# Nanobody variants against a cupin domain-containing protein

Target, a cupin domain-containing protein: MTDRVIKIESFDPAEFAEELAAAPANHDVGTRLWFTNDRIRVWEIRLQPGERAPFHAHTRNYFWTVVAGGTARHRTPDGSVTTSEYAVGDTKYTENSPANPALHDLENVGDAEIRFVTVELLDPAG

Starting nanobody, numbered sequentially along the chain: QVQLQESGGGLVQAGGSLRLSCTTSGFTSSNIVMSWFRQAPGEEREFVGRIYLSDGDIRYADSVKGRFTISRDNAKNTFYLQMNSLKTEDTAVYYCAARSRKRATFYWGQGTQVTVSS

All structures and outcomes here come from computation rather than experiment.

## Round 1: F106M

Phe106, in the nanobody's CDR3, lies against target Gly50 and Glu51. With methionine here, the design is a far better predicted binder.

Met106 only grazes Glu51, but other CDR3 contacts appear: Lys102 meets target Glu15 and Arg103 forms a salt bridge with target Glu18, although Arg99 comes near the like charge of target Arg52. A flexible chain may let the loop settle where the rigid ring does not. This variant becomes the parent.

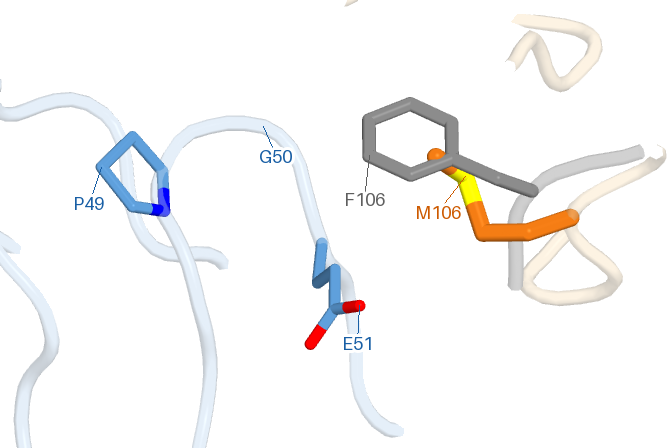
F106M, with the old side chain in gray, the new one in orange, and target Pro49, Gly50 and Glu51 in blue. Throughout, dashed lines are the polar contacts of just the one model drawn; the text goes by what most predictions agree on, which may be fewer bonds.

## Round 2: S100E and R101E

In CDR3, Ser100 has no steady partner, while Arg101 pairs with target Glu15 but sits close to target Arg75. The double mutation is favored by the calculation.

Glu100 makes no lasting contact either. Glu101 forms a salt bridge with target Arg73, and binder Lys102 takes over the pairing with Glu15. Binder Tyr52 loses contact with target Gly50 and a hydrogen bond to the target's Asn108 backbone. An acid at 101 probably suits the nearby arginines, though neither mutation is tested alone. Both join Met106 in the new parent.

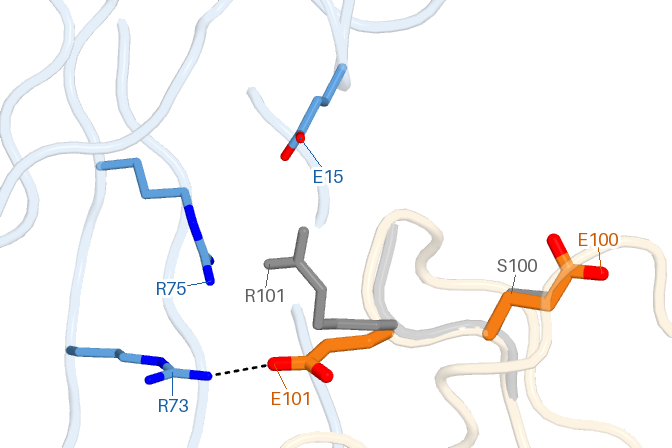
S100E and R101E, with target Glu15, Arg73 and Arg75.

## Round 3: Y52R and E101D

Tyr52 in CDR2 rests on target Glu107 and hydrogen-bonds to it, while binder Glu101 pairs with target Arg73. Together these mutations are predicted to be very damaging.

The nanobody cannot be placed with confidence. Arginine may fit poorly in the ring's place despite its complementary charge, and the shorter aspartate may not reach Arg73. The parent is kept.

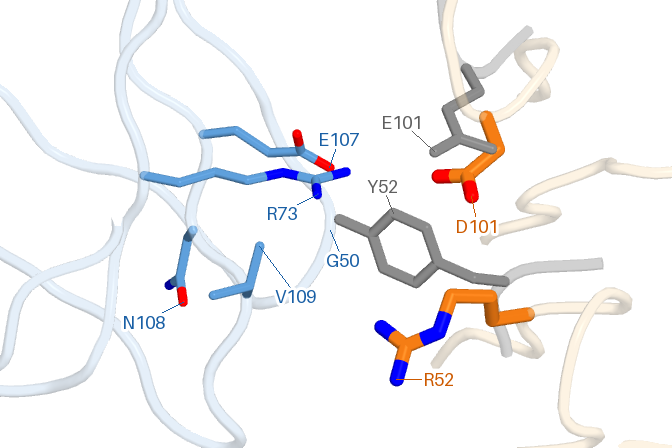
Y52R and E101D, with target Gly50, Arg73, Glu107, Asn108 and Val109.

## Round 4: K102F and R103S

Binder Lys102 lies against target Glu15 and Phe16, forming a salt bridge with the former despite nearby target Arg75. Binder Arg103 now only brushes target Glu18, Glu19 and Arg52. The calculation strongly disfavors this pair of mutations.

The nanobody adopts a different pose, in which neither new residue has a steady contact. Removing two positive charges plausibly releases CDR3 from the target's acidic helix.

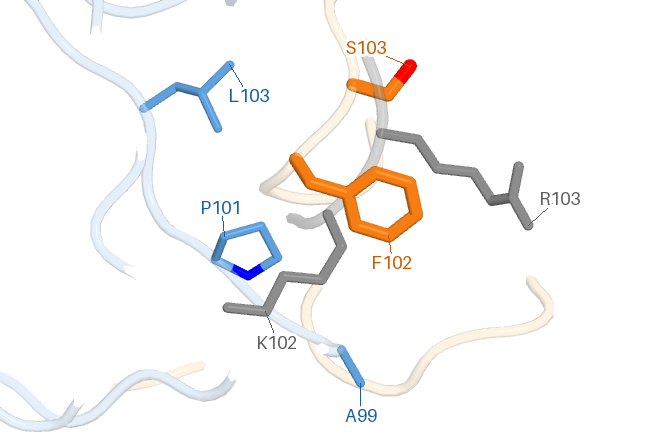
K102F and R103S, with the parent laid onto the new pose, near target Ala99, Pro101 and Leu103.

## Round 5: M106L

In the parent, Met106 rests against target Glu51. Leucine, similarly sized and also nonpolar, gives a much poorer predicted binder.

Leu106 still touches Glu51, so the contacts do not explain the drop. Its branched shape may be harder to accommodate than methionine's slender chain.

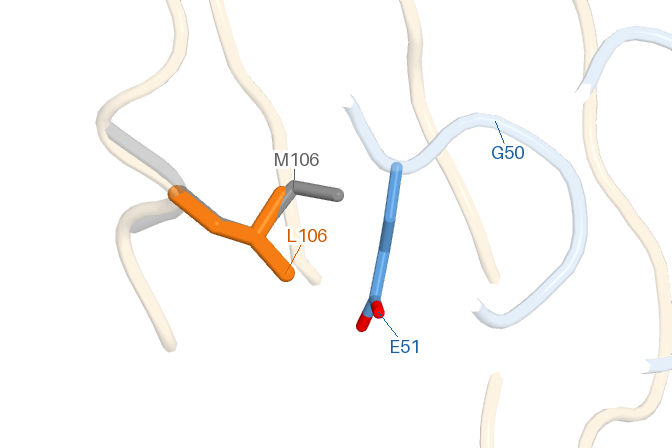
M106L beside target Gly50 and Glu51.

## Round 6: R50G and R103Y

Arg50 in CDR2 leans on target Pro49 and hydrogen-bonds to the backbone of target Val109. Binder Arg103 lightly touches target Glu18, Glu19 and Arg52. This combination is heavily disfavored by the calculation.

No reliable pose emerges. Glycine has no side chain to replace the contacts of Arg50, and tyrosine removes a charge near the acidic helix, so either could contribute.

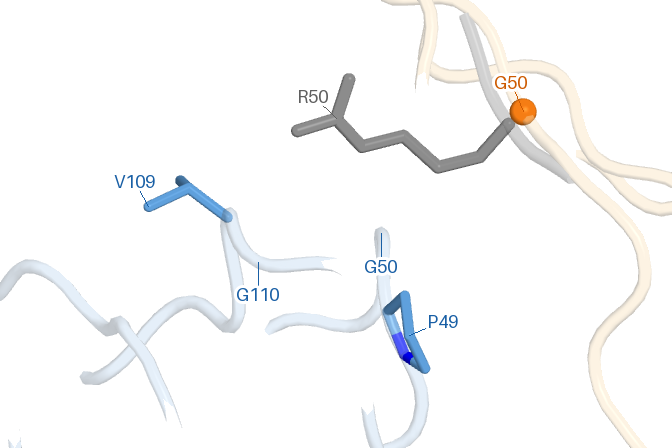
R50G, with the variant laid onto the parent's pose, beside target Pro49, Gly50, Val109 and Gly110.

## Round 7: R99S

Arg99 in CDR3 hydrogen-bonds to the target's Gly50 backbone, lies against its Arg52 and forms a salt bridge with its Glu107. Serine is predicted to be severely damaging.

The arrangement of the complex becomes uncertain. Short and neutral, serine probably cannot link the target's backbone and carboxylate as arginine does.

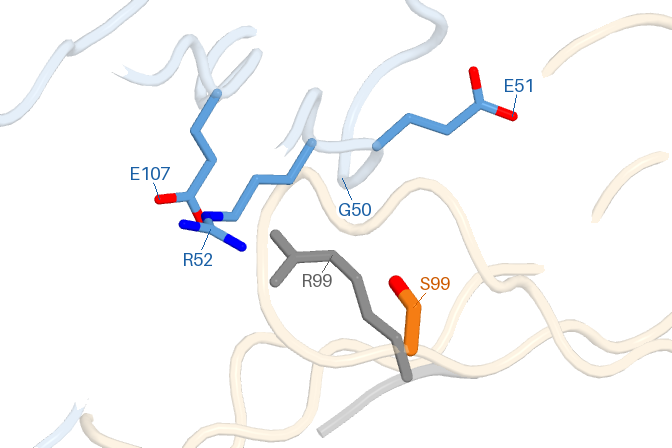
R99S superposed on the parent's pose, with target Gly50, Glu51, Arg52 and Glu107.

## Round 8: R99F

The same Arg99, which spans target Gly50, Arg52 and Glu107, now becomes phenylalanine. The result is a far poorer predicted binder.

There is again no trustworthy placement. The ring supplies bulk but no charge or hydrogen-bond donor, which suggests that filling the space is not enough.

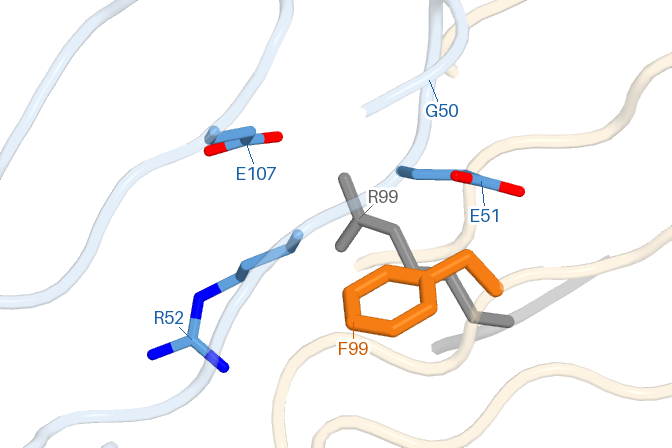
R99F laid onto the parent's pose, with target Gly50, Glu51, Arg52 and Glu107.

## Round 9: R59N

Arg59 in CDR2 lies against Asp111 in a target loop. Asparagine here is strongly disfavored by the calculation.

The variant has no dependable pose, a large effect for so modest a contact. Although the parent shows no salt bridge here, arginine's reach and positive charge may both matter beside the aspartate.

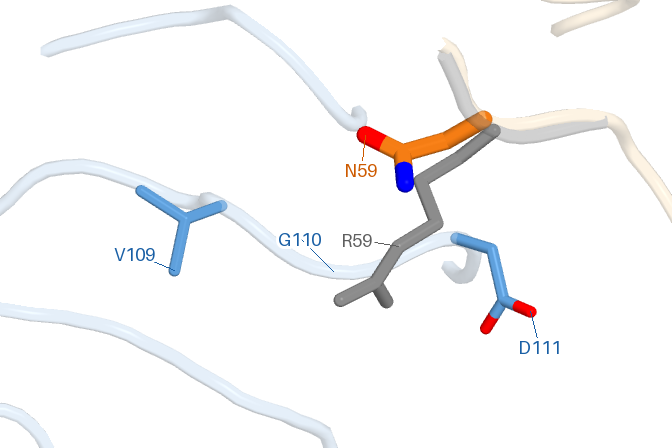
R59N overlaid on the parent's pose, near target Val109, Gly110 and Asp111.

## Round 10: Y52V and E101H

Binder Tyr52 contacts and hydrogen-bonds to target Glu107, and binder Glu101 bridges to target Arg73. Replacing them with valine and histidine makes a much poorer predicted binder.

Its position on the target is unresolved. Valine lacks the ring and hydroxyl, and histidine lacks the negative charge, so both polar links are probably lost.

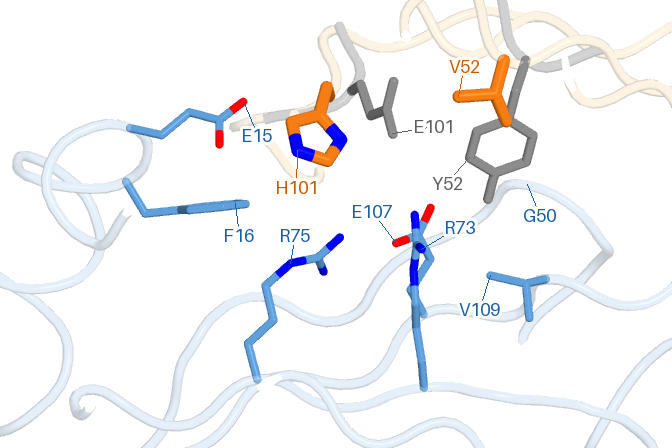
Y52V and E101H, with target residues including Glu15, Arg73, Arg75 and Glu107.

## Round 11: K102R

Binder Lys102 sits on target Glu15 and Phe16, pairing its charge with Glu15. Arginine keeps that charge and is predicted to be highly damaging.

Arg102 still touches both residues and is no longer close to target Arg75, but the salt bridge is gone. Lysine's compact amino group may meet Glu15 in a geometry that the broad guanidinium cannot match.

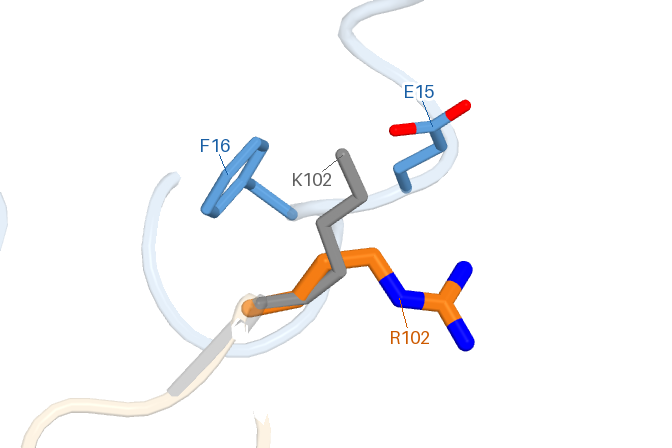
K102R against target Glu15 and Phe16.

## Round 12: R50I and M106S

Binder Arg50 engages target Pro49 and the Val109 backbone, while binder Met106 rests on target Glu51. The calculation disfavors the double mutation by a wide margin.

No convincing complex is obtained. Isoleucine's side chain cannot donate a hydrogen bond, and serine is probably too short to reach Glu51, but this round cannot separate their effects.

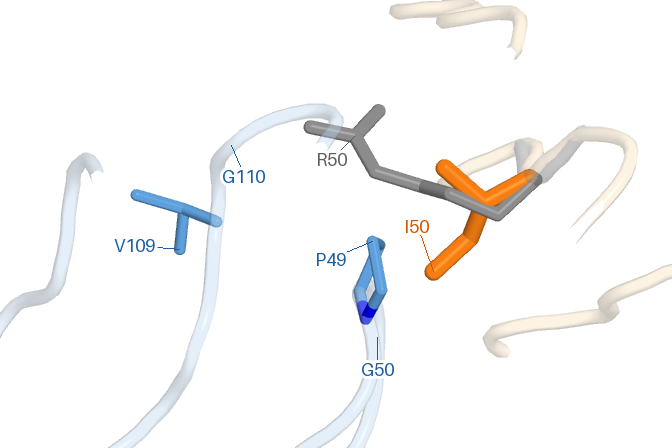
R50I, with the variant placed in the parent's pose, near target Pro49, Gly50, Val109 and Gly110.

## Round 13: R59L and K102E

Both binder residues face acids: Arg59 touches target Asp111, and Lys102 pairs with target Glu15 beside Phe16. This variant is a far poorer predicted binder than the parent.

It sits differently, with Leu59 against target Leu33 and Trp34, and Glu102 just skimming target Glu19 and Pro54. Removing one positive charge and reversing another likely spoils the match to the original site.

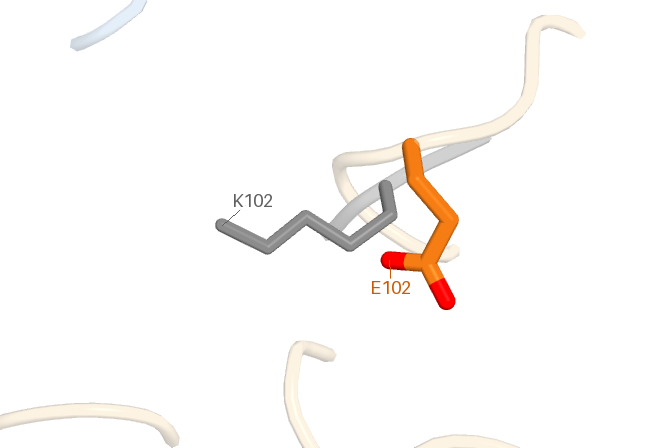
K102E, with the parent laid onto the new pose and no target residue close enough to draw.

## Round 14: R103W

Binder Arg103 makes only glancing contact with target Glu18, Glu19 and Arg52. Tryptophan is predicted to do substantial damage.

Trp103 grazes Arg52 and the pose shifts, separating binder Val33, Arg50 and Arg59 from target Gly50, Pro49 and Asp111, respectively. The bulky ring, or the loss of attraction to the acidic helix, seems to disturb contacts well beyond CDR3.

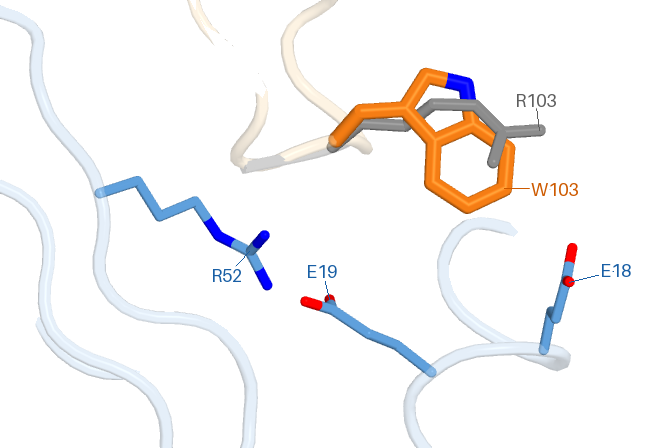
R103W near target Glu18, Glu19 and Arg52.

## Round 15: M106S

Binder Met106, which lies on target Glu51, changes to serine with no accompanying mutation. The calculation strongly disfavors it.

Ser106 has no steady contact with the target. Taken with phenylalanine and leucine, this suggests that the position needs both length and flexibility.

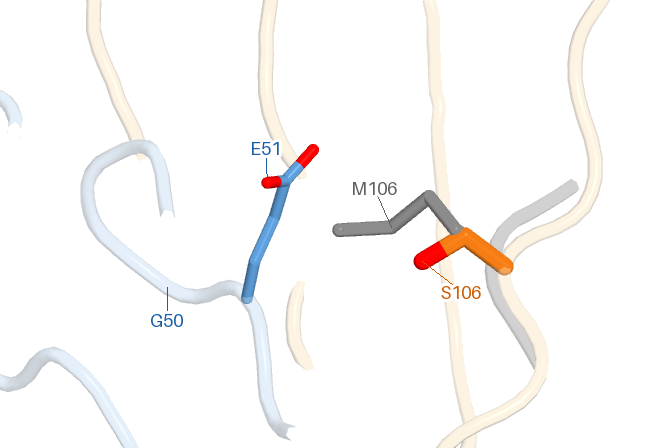
M106S beside target Gly50 and Glu51.

## Round 16: Y52N

Binder Tyr52 offers target Glu107 both a contact surface and a hydrogen bond. With asparagine, predicted binding is much poorer.

Asn52 finds no lasting partner. Binder Ser35 gains a hydrogen bond to the backbone of target Pro49, but binder Arg50 and Arg59 come away from target Pro49 and Asp111. Asparagine can form hydrogen bonds, yet it appears to lack the reach needed here.

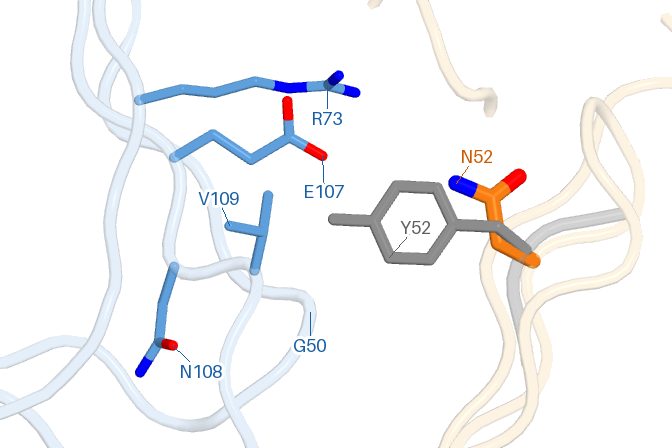
Y52N, with target Gly50, Arg73, Glu107, Asn108 and Val109.

## Round 17: R99S and R103G

Binder Arg99 engages target Gly50, Arg52 and Glu107, while binder Arg103 skims target Glu18, Glu19 and Arg52. Exchanging both for small residues is predicted to be very damaging.

The pose is left undetermined. R99S alone already has such an effect, so the contribution of glycine is unknown, except that it offers no rescue.

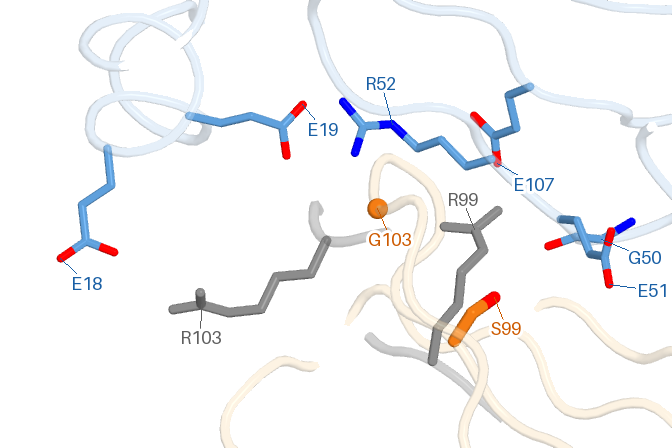
R99S and R103G laid onto the parent's pose, with target residues including Glu18, Glu19, Gly50, Arg52 and Glu107.

## Round 18: R50M

Binder Arg50 rests on target Pro49 and donates a hydrogen bond to the backbone of target Val109. Methionine is heavily disfavored by the calculation.

Met50 preserves the contact with Pro49 but loses the hydrogen bond. This points to arginine's charged tip as important, beyond its nonpolar stem.

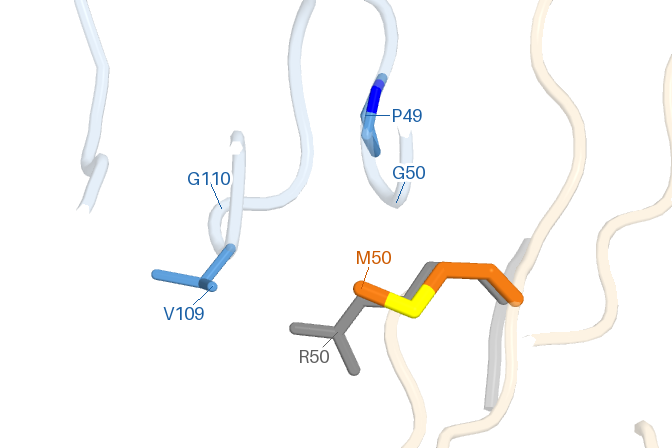
R50M beside target Pro49, Gly50, Val109 and Gly110.

## The design with S100E, R101E and F106M

The best design is the parent established in round 2, a far better predicted binder than the start, with a confidently modelled interface.

Its sequence: QVQLQESGGGLVQAGGSLRLSCTTSGFTSSNIVMSWFRQAPGEEREFVGRIYLSDGDIRYADSVKGRFTISRDNAKNTFYLQMNSLKTEDTAVYYCAAREEKRATMYWGQGTQVTVSS

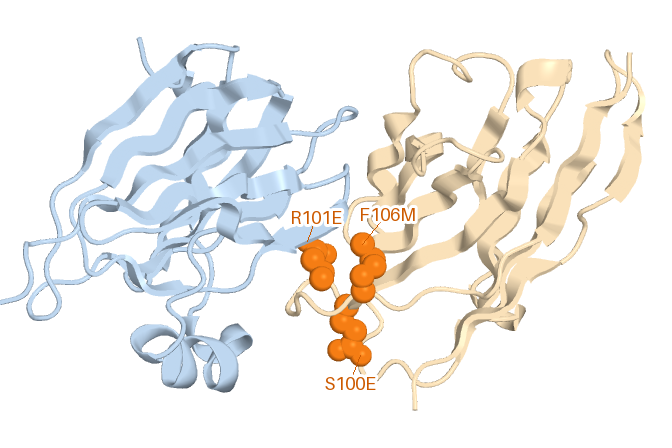
The whole complex, with the target in pale blue, the nanobody in pale orange, and the S100E, R101E and F106M side chains as orange spheres.

## What this target wants from a binder

The predictions favor long, hydrogen-bonding side chains against target segments Pro49 to Arg52 and Glu107 to Asp111. Binder Arg99 and Tyr52 converge on target Glu107, Arg50 reaches the target's Val109 backbone, and Arg59 lies against its Asp111. Every single replacement tried at these positions is strongly disfavored.

In CDR3, the calculation prefers charges matched to the local surface: lysine at 102 for target Glu15, arginine at 103 near the same acidic helix, and probably glutamate at 101 for target Arg73, though that mutation is only tested together with S100E. At 106, flexible methionine is preferred to the aromatic, branched and short alternatives tried.

The modelled framework also takes part, with Phe37 on target Gln48, Phe47 on target Pro49 and Asp111, and salt bridges from Glu44 and Lys65 to target Arg46 and Asp111. These positions are not varied, so their importance is untested.

The predictions argue against shortening the central side chains, removing positive charge opposite the target's acids, or placing a large aromatic residue at 103. They also caution against assuming that a conservative mutation or a lightly touching position is safe, since M106L, K102R and R103W each carry a large computed cost.